Student: How does a nanobody grip a mostly helical surface where oily aromatic rings sit among polar and charged side chains? That is the problem posed by this DUF4911 domain-containing protein from Bdellovibrionota.

The target sequence is: MSATDYKTQLWHLVLRAPKEESAFIYFQLESNEGLAFYSTLDSSLNAEYRDIELHSPISLKPEVEQFLSYLESKISLERIVDEVIEDTAHIKGHQN

The starting nanobody is: QVQLVESGGGLVQAGGSLRLSCAASGFTISNYNAYWYRQAPGKEREWVAAISSDGRIARYADSVKGRFTISRDNAKNTVYLQMNSLKPEDTAVYYCNVGTTPLVPDYEDYWGQGTQVTVSA

Here is the predicted structure of the unmutated complex.
Amino acid sequence: MSATDYKTQLWHLVLRAPKEESAFIYFQLESNEGLAFYSTLDSSLNAEYRDIELHSPISLKPEVEQFLSYLESKISLERIVDEVIEDTAHIKGHQN
Amino acid sequence: QVQLVESGGGLVQAGGSLRLSCAASGFTISNYNAYWYRQAPGKEREWVAAISSDGRIARYADSVKGRFTISRDNAKNTVYLQMNSLKPEDTAVYYCNVGTTPLVPDYEDYWGQGTQVTVSA
């Protein structure tokens, strides 16, 4: 196939952190606008943890890796989903 | 020498107010996000508030939201925490922290030595 068959790839992450850390994570995401679309998964709203879903263009992987490394240095954080997906639709989620 | 110095702590009755200051010397805070943390006796240090380097974004821990306001004056090289409607649960040593943004390689952060806030019933 030719080079013209390009598809937009997204890095799909779900980050699990203690619920009291979620506002700090949102501060960091808001302060780095454009890094990812993000939202808290409803399934974690009654848990002692929060699952924060991110979708980021794969072209931003170096920036997102630095961001994750920073968060891991400050809080307990687990990547419970870490995958690359293909998506031609607009990235969904909260960006502001 | 790089230094952060907190001030403005003290003893106050419940319902009262205090304004904490964090003055930086030896470097310029305009490139740094700023944070307030606190630690009560026998508890782990907890994040209280954050403000972005340009001052446009601020976020708060749920326990202080609506009562505390973080601000900064980059021309004075200073970060502030306005604490209103204080409760005995707010009693702690309050620490100022600044750090480069997470997208800067080899990020650095600095901590002050803390200021005591005591809220009596």

Tutor: It has to cover the rings without stranding polar groups away from water. All structures and binding effects here are computed, not measured, and may be mistaken. Numbering runs sequentially along each chain, not by an antibody scheme.

At the start, binder N33, Y35, A50, S52, I57 and R59 surround target F27, while framework W47 rests against target A23 and F24. In CDR3, P102 and Y107 meet target Y70, and L103 lies nearby. Binder R59 and D109 form salt bridges with target E30 and K74, respectively.

Student: What does R59L+L103T do?

Tutor: Predicted affinity falls sharply. R59, in CDR2, covers target F27 and pairs with E30, while L103 touches target N32, E63 and F67. The candidate has no reliable placement, so its new contacts are unknown. Losing either the charge or the leucine's oily bulk could be responsible.

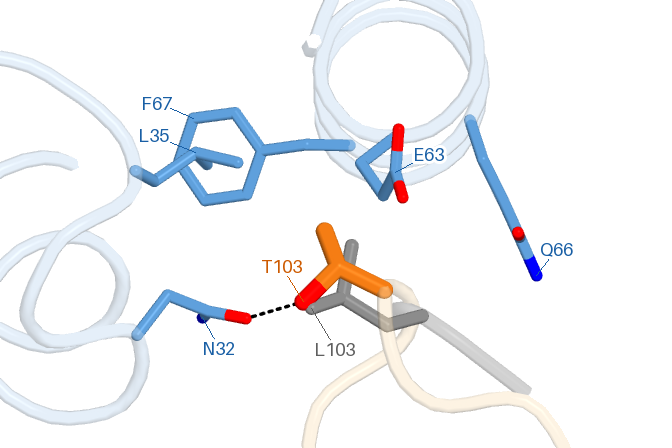
Position 103 in L103T beside target N32, E63 and F67, with the old side chain gray, the new one orange and target residues blue. Only one of the repeated predictions is pictured each time, with dashes for its possible hydrogen bonds; the text goes by what most predictions agree on, which may be fewer bonds.

Student: And N33M+L103H?

Tutor: The pair is predicted to be neutral, so the starting design stays. In CDR1, M33 keeps the contact with target F27 and adds S31. H103 hydrogen-bonds to target N32 and reaches L35 but leaves F67, and binder S52 slips off F27. Gains and losses may cancel.

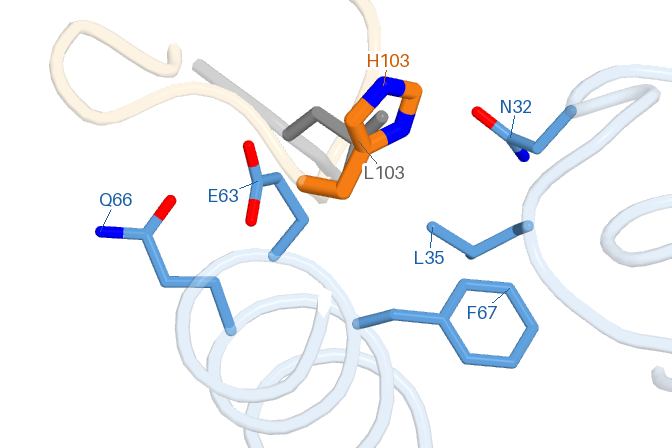
L103H among target N32, L35, E63 and F67.

Student: How does Y35D+S52G fare?

Tutor: It ranks worse. Binder Y35 lies against target F24 and F27 and hydrogen-bonds to Q28, whereas D35 only grazes F24 and Y70. G52 all but loses serine's contact with F27. Binder R59 gains target A23 and binder N97 bonds to target K74, but that apparently cannot make up for uncovering the rings.

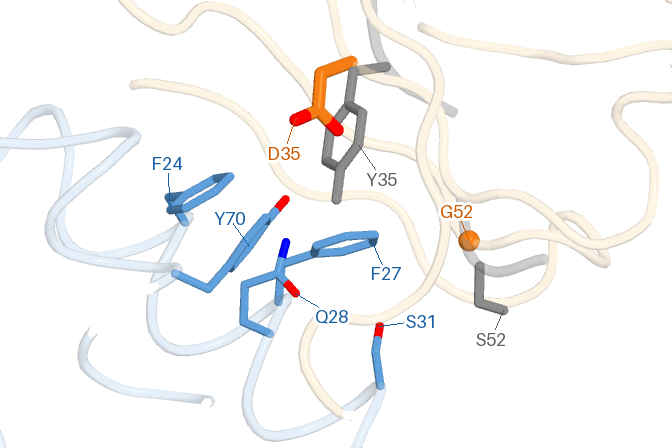
Y35D+S52G near target F24, F27 and Q28.

Student: What about larger residues in CDR1, with N33R+Y35W?

Tutor: That is predicted to be severely damaging. Both original residues touch target F27, and no dependable complex emerges with their replacements. Tryptophan is aromatic, but it is wider and lacks tyrosine's hydroxyl, while arginine brings a charge toward the ring. Either could be at fault.

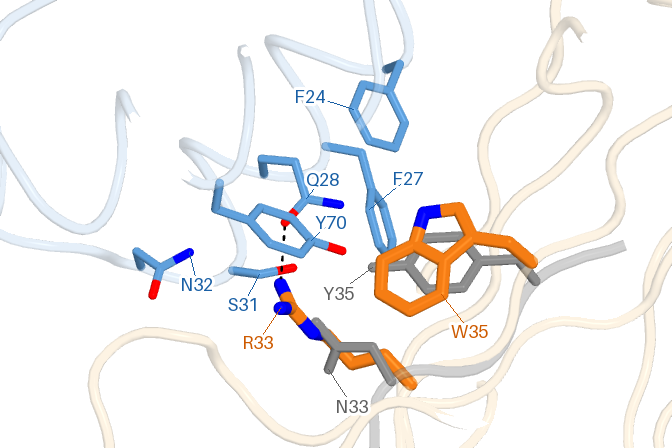
N33R+Y35W with target F24, F27, Q28 and S31.

Student: Where does A50S+L103F land?

Tutor: Below the starting design in predicted affinity. S50, in CDR2, still touches target F27, but brings a hydroxyl to a nonpolar contact. F103 keeps target N32 and E63 and trades F67 for L35. Either could cost something, though H103 also loses F67 in a neutral candidate.

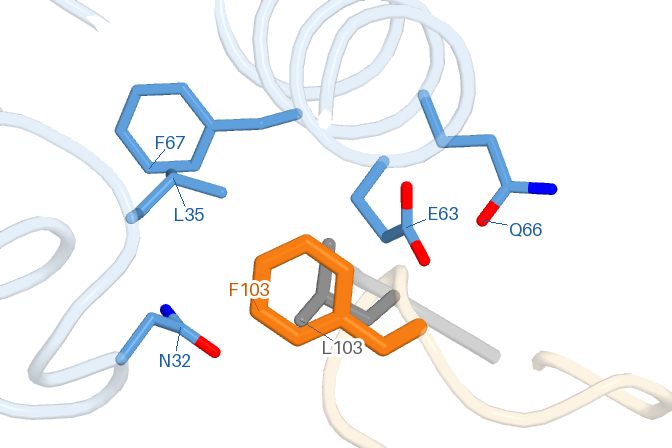
L103F beside target N32, L35, E63 and F67.

Student: Suppose CDR3 takes L103K+D109R.

Tutor: This is expected to hurt badly. Leucine's contact with target F67 is entrusted to a charged residue, and the aspartate that pairs with target K74 becomes positive. Repulsion from K74 is plausible, but the modelled arrangement is too uncertain to show it.

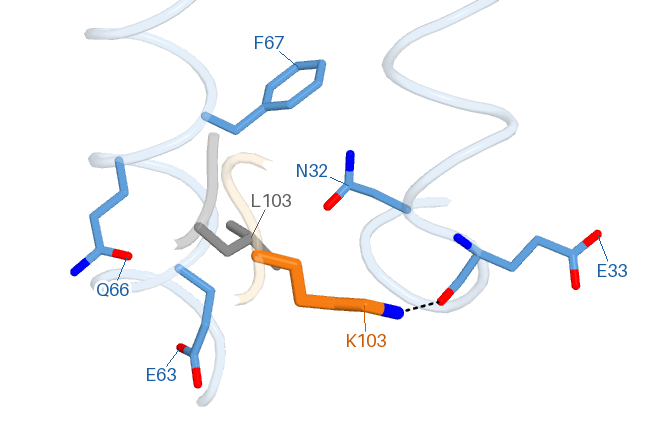
L103K near target N32, E63 and F67.

Student: What happens with Y35K+P105S?

Tutor: It ranks far worse, with no trustworthy docking. Binder P105 only brushes target Q66, though proline may stiffen CDR3. Lysine at 35 removes the ring that meets target F24 and F27 and puts a charge in its place, which makes it the likelier culprit.

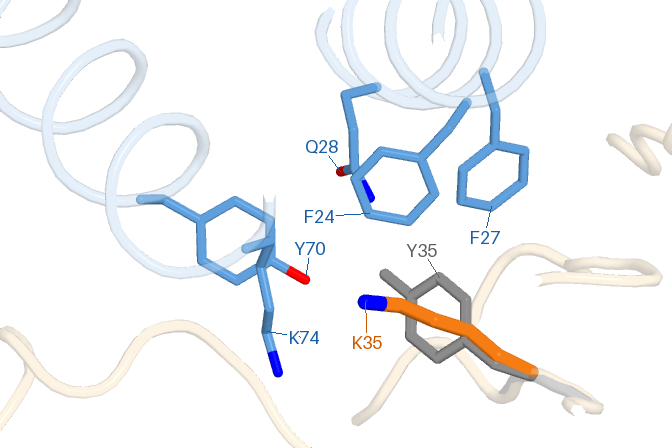
Y35K, overlaid on the earlier design's pose, with target F24, F27 and Q28.

Student: How about A58T+G99E?

Tutor: Predicted affinity rises, and this becomes the best design so far. Binder position 58 has no lasting target contact before or after. G99 has none either, but E99, in CDR3, lies against target Y70, hydrogen-bonds to it and forms a salt bridge with K74. Binder L103 also gains target Q66. The glutamate probably contributes most, although it is not tested alone. Both mutations carry forward.

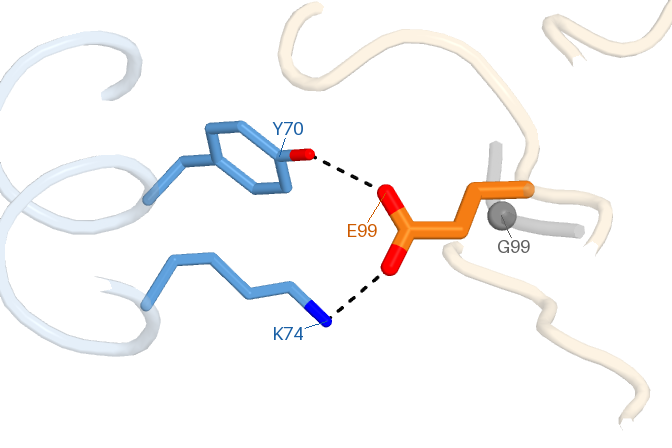
G99E beside target Y70 and K74.

Student: On that background, what does N33T+L103P do?

Tutor: It is predicted to be strongly deleterious, and its position on the target is unresolved. Binder N33 touches target F27, and L103 now touches target N32, L35, E63 and Q66. Proline could distort CDR3, or branched threonine could fit poorly beside F27.

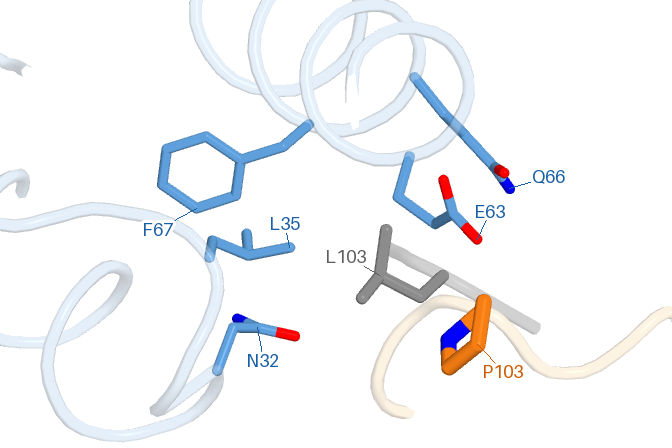
L103P, superimposed on the earlier design's pose, among target N32, L35, E63 and Q66.

Student: And I57Y+Y107Q?

Tutor: Predicted affinity holds about level, so neither is kept. In CDR2, Y57 retains isoleucine's contacts with target F27 and E30, adds S31 and hydrogen-bonds to target E33, which also pairs with binder R56. But Y107 lies on target Y70 and bonds to K74, whereas Q107 merely skims Y70. One side's gain may offset the other's loss.

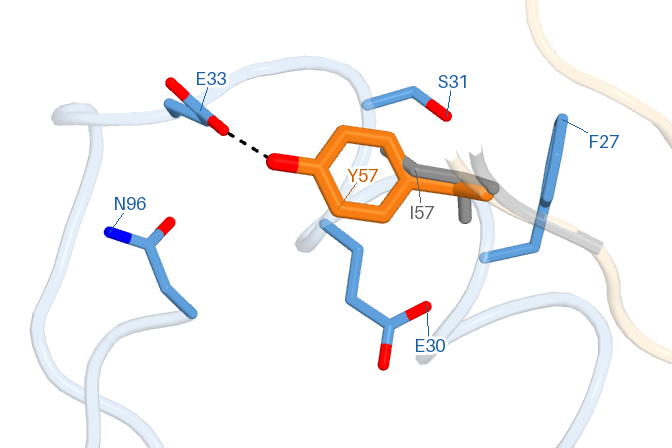
I57Y with target F27, E30, S31 and E33.

Student: What comes of Y35E+R59M?

Tutor: A steep fall in predicted affinity, without a credible bound arrangement. Glutamate puts a charge where tyrosine covers target F24 and F27, and methionine cannot form arginine's salt bridge with target E30. Two apparent anchors go together, so their costs cannot be separated.

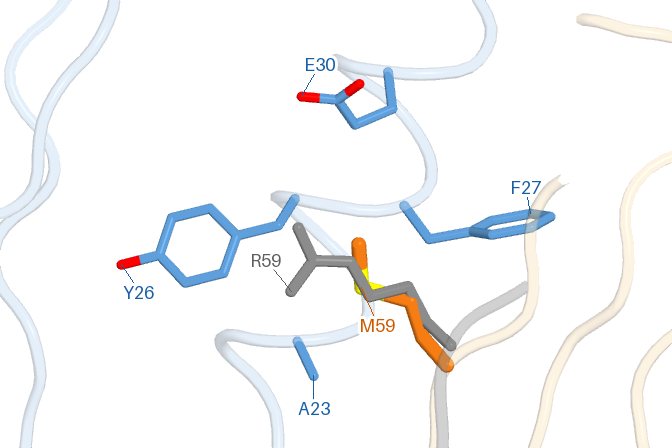
R59M near target A23, Y26, F27 and E30.

Student: How does R59W+L103S compare?

Tutor: It ranks worse than the best design so far. W59 spreads across target A23, Y26, F27 and E30, with a hydrogen bond to E30 replacing the salt bridge. S103 hydrogen-bonds to target N32 but gives up leucine's packing. The broader contact at 59 seemingly cannot repay the lost charge, the lost packing, or both.

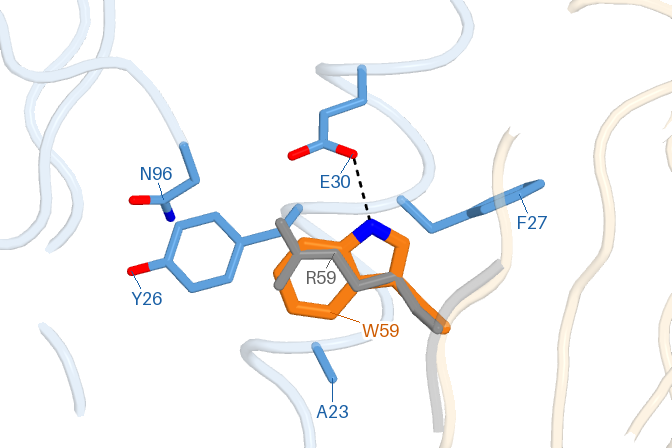
R59W beside target A23, Y26, F27 and E30.

Student: What about A50D+I57N in CDR2?

Tutor: They are expected to hurt greatly. Binder A50 and I57 both offer hydrocarbon to target F27, and I57 also touches E30. The candidate finds no convincing placement, perhaps because burying a carboxylate and an amide against a phenyl ring costs them water without supplying partners.

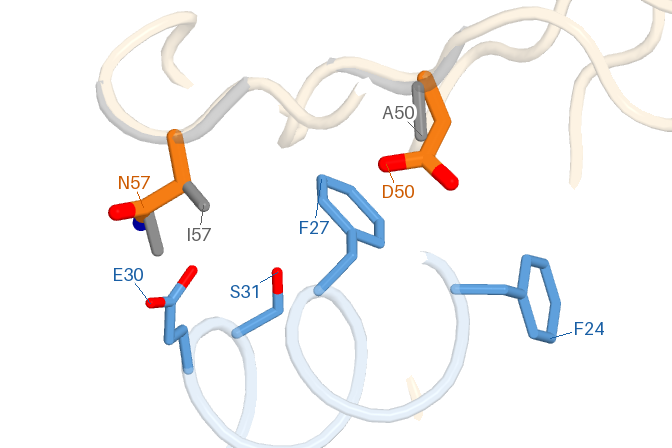
A50D+I57N, overlaid on the earlier design's pose, with target F24, F27 and E30.

Student: And if CDR3 carries E99W+P102S?

Tutor: The candidate ranks much worse. E99 engages target Y70 and K74, while P102 touches Y70 and bonds through its backbone to target Q66. The new contacts cannot be read reliably. Tryptophan may be too bulky here, or serine may loosen the loop.

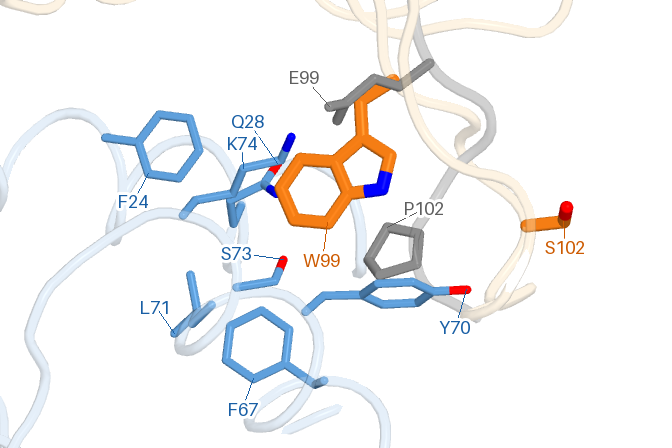
E99W+P102S near target F67, Y70 and K74.

Student: What is the effect of I51L+P102M?

Tutor: It is predicted to be tolerated, with no clear gain, and is left behind. Binder position 51 hardly reaches target F27 with either residue. M102 preserves the Y70 contact and the backbone bond to Q66, and adds target Q28, N32 and F67. So proline is not essential, but the contacts do not explain why the extra coverage brings no benefit.

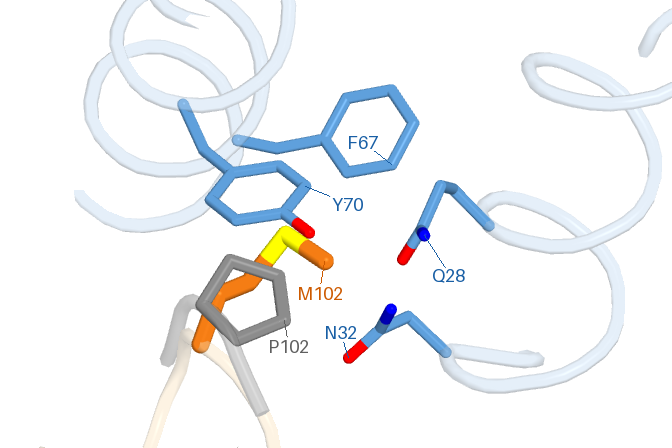
P102M among target Q28, N32, F67 and Y70.

Student: How does A50K+V104N do?

Tutor: It is predicted to be very damaging, and no well-defined complex results. Binder V104 makes only glancing contact with target Q66, whereas A50 sits against target F27. A long, charged lysine in alanine's small space is the more likely problem, though an effect of asparagine on CDR3 remains possible.

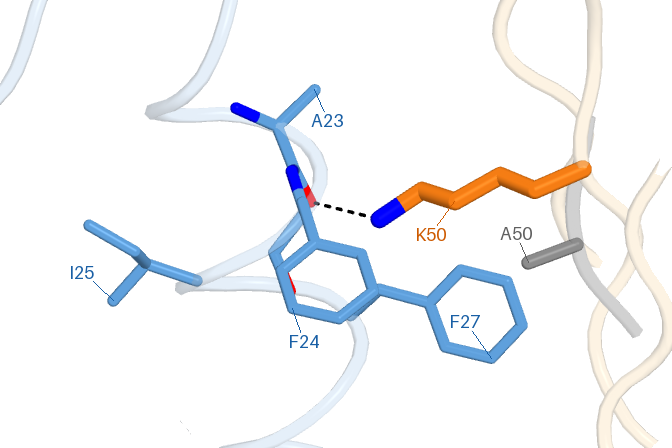
A50K beside target A23, F24 and F27.

Student: And R59L+T101P?

Tutor: Predicted affinity falls a long way. L59 touches target A23 and F27 but loses the E30 salt bridge, and P101 loses threonine's faint contact with target N32. Binder P102 and L103 gain target F67, yet binder Y35 leaves target F24, and W47 leaves both A23 and F24. The nanobody seems to shift, which either mutation could cause.

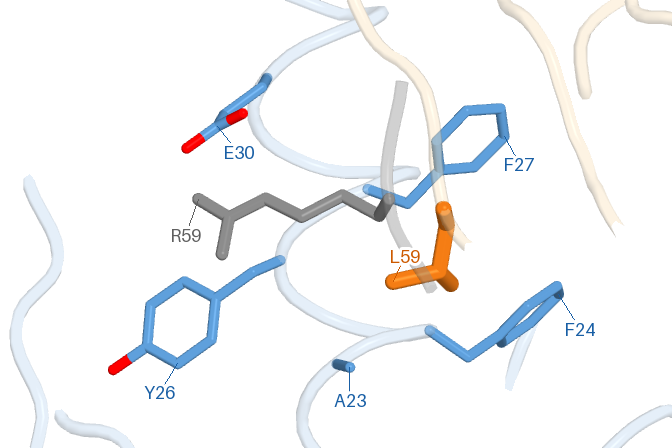
R59L with target A23, F24, F27 and E30.

Student: What does E99V+Y107M do?

Tutor: The pair is predicted to be beneficial and becomes the best design so far. V99 and M107 both stay against target Y70, giving up the polar bonds that E99 makes to Y70 and K74 and that Y107 makes to K74. Binder D109 regains its salt bridge with K74, and binder N33 hydrogen-bonds to target S31. Binder L103 recovers target F67 while leaving L35 and E63, and P102 leaves Y70. Nonpolar cover for Y70, with D109 serving K74, may be the better arrangement, but neither mutation can be credited alone.

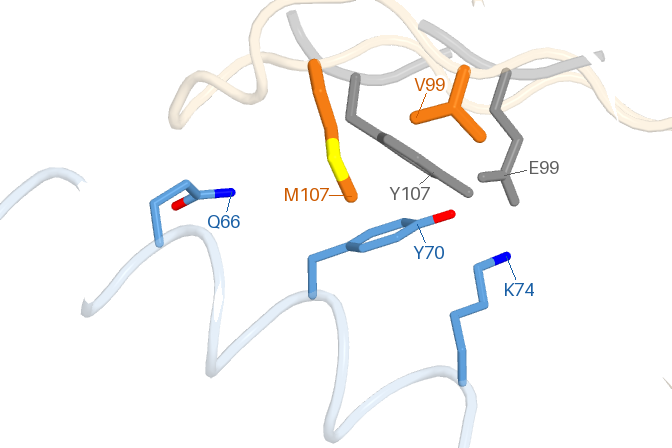
E99V+Y107M beside target Q66, Y70 and K74.

Student: Which design is best overall?

Tutor: That one, which is A58T+G99V+Y107M relative to the start. It ranks far better than the starting nanobody, though confidence in its predicted interface is only moderate.

Its sequence is: QVQLVESGGGLVQAGGSLRLSCAASGFTISNYNAYWYRQAPGKEREWVAAISSDGRITRYADSVKGRFTISRDNAKNTVYLQMNSLKPEDTAVYYCNVVTTPLVPDMEDYWGQGTQVTVSA

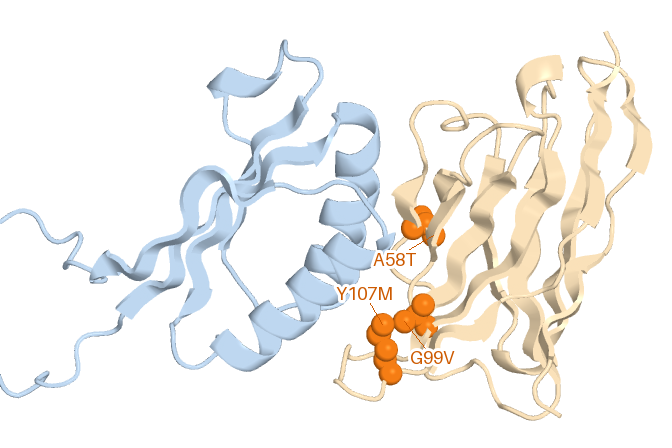
The whole final complex, with the target pale blue, the binder pale orange and side chains that differ from the start as orange spheres.

Student: So what does this target want from a binder?

Tutor: The predictions favor close cover for two aromatic patches, each flanked by a salt bridge. Around target F24 and F27, they favor binder W47, a tyrosine at 35 that also bonds to target Q28, a small nonpolar residue at 50, a hydrophobic or aromatic one at 57, and arginine at 59 to meet target E30. Binder N33 and S52 complete that rim.

Around target F67 and Y70, they favor moderately sized nonpolar side chains, namely binder V99, L103 and M107, with V104's backbone bonding to target Q66 and D109 pairing with target K74.

They disfavor charges at binder 35 or 50, replacing R59, proline or lysine at 103, tryptophan at 99 and a positive charge at 109. Since mutations come in pairs, each warning is an inference, and added contacts alone do not guarantee higher predicted affinity.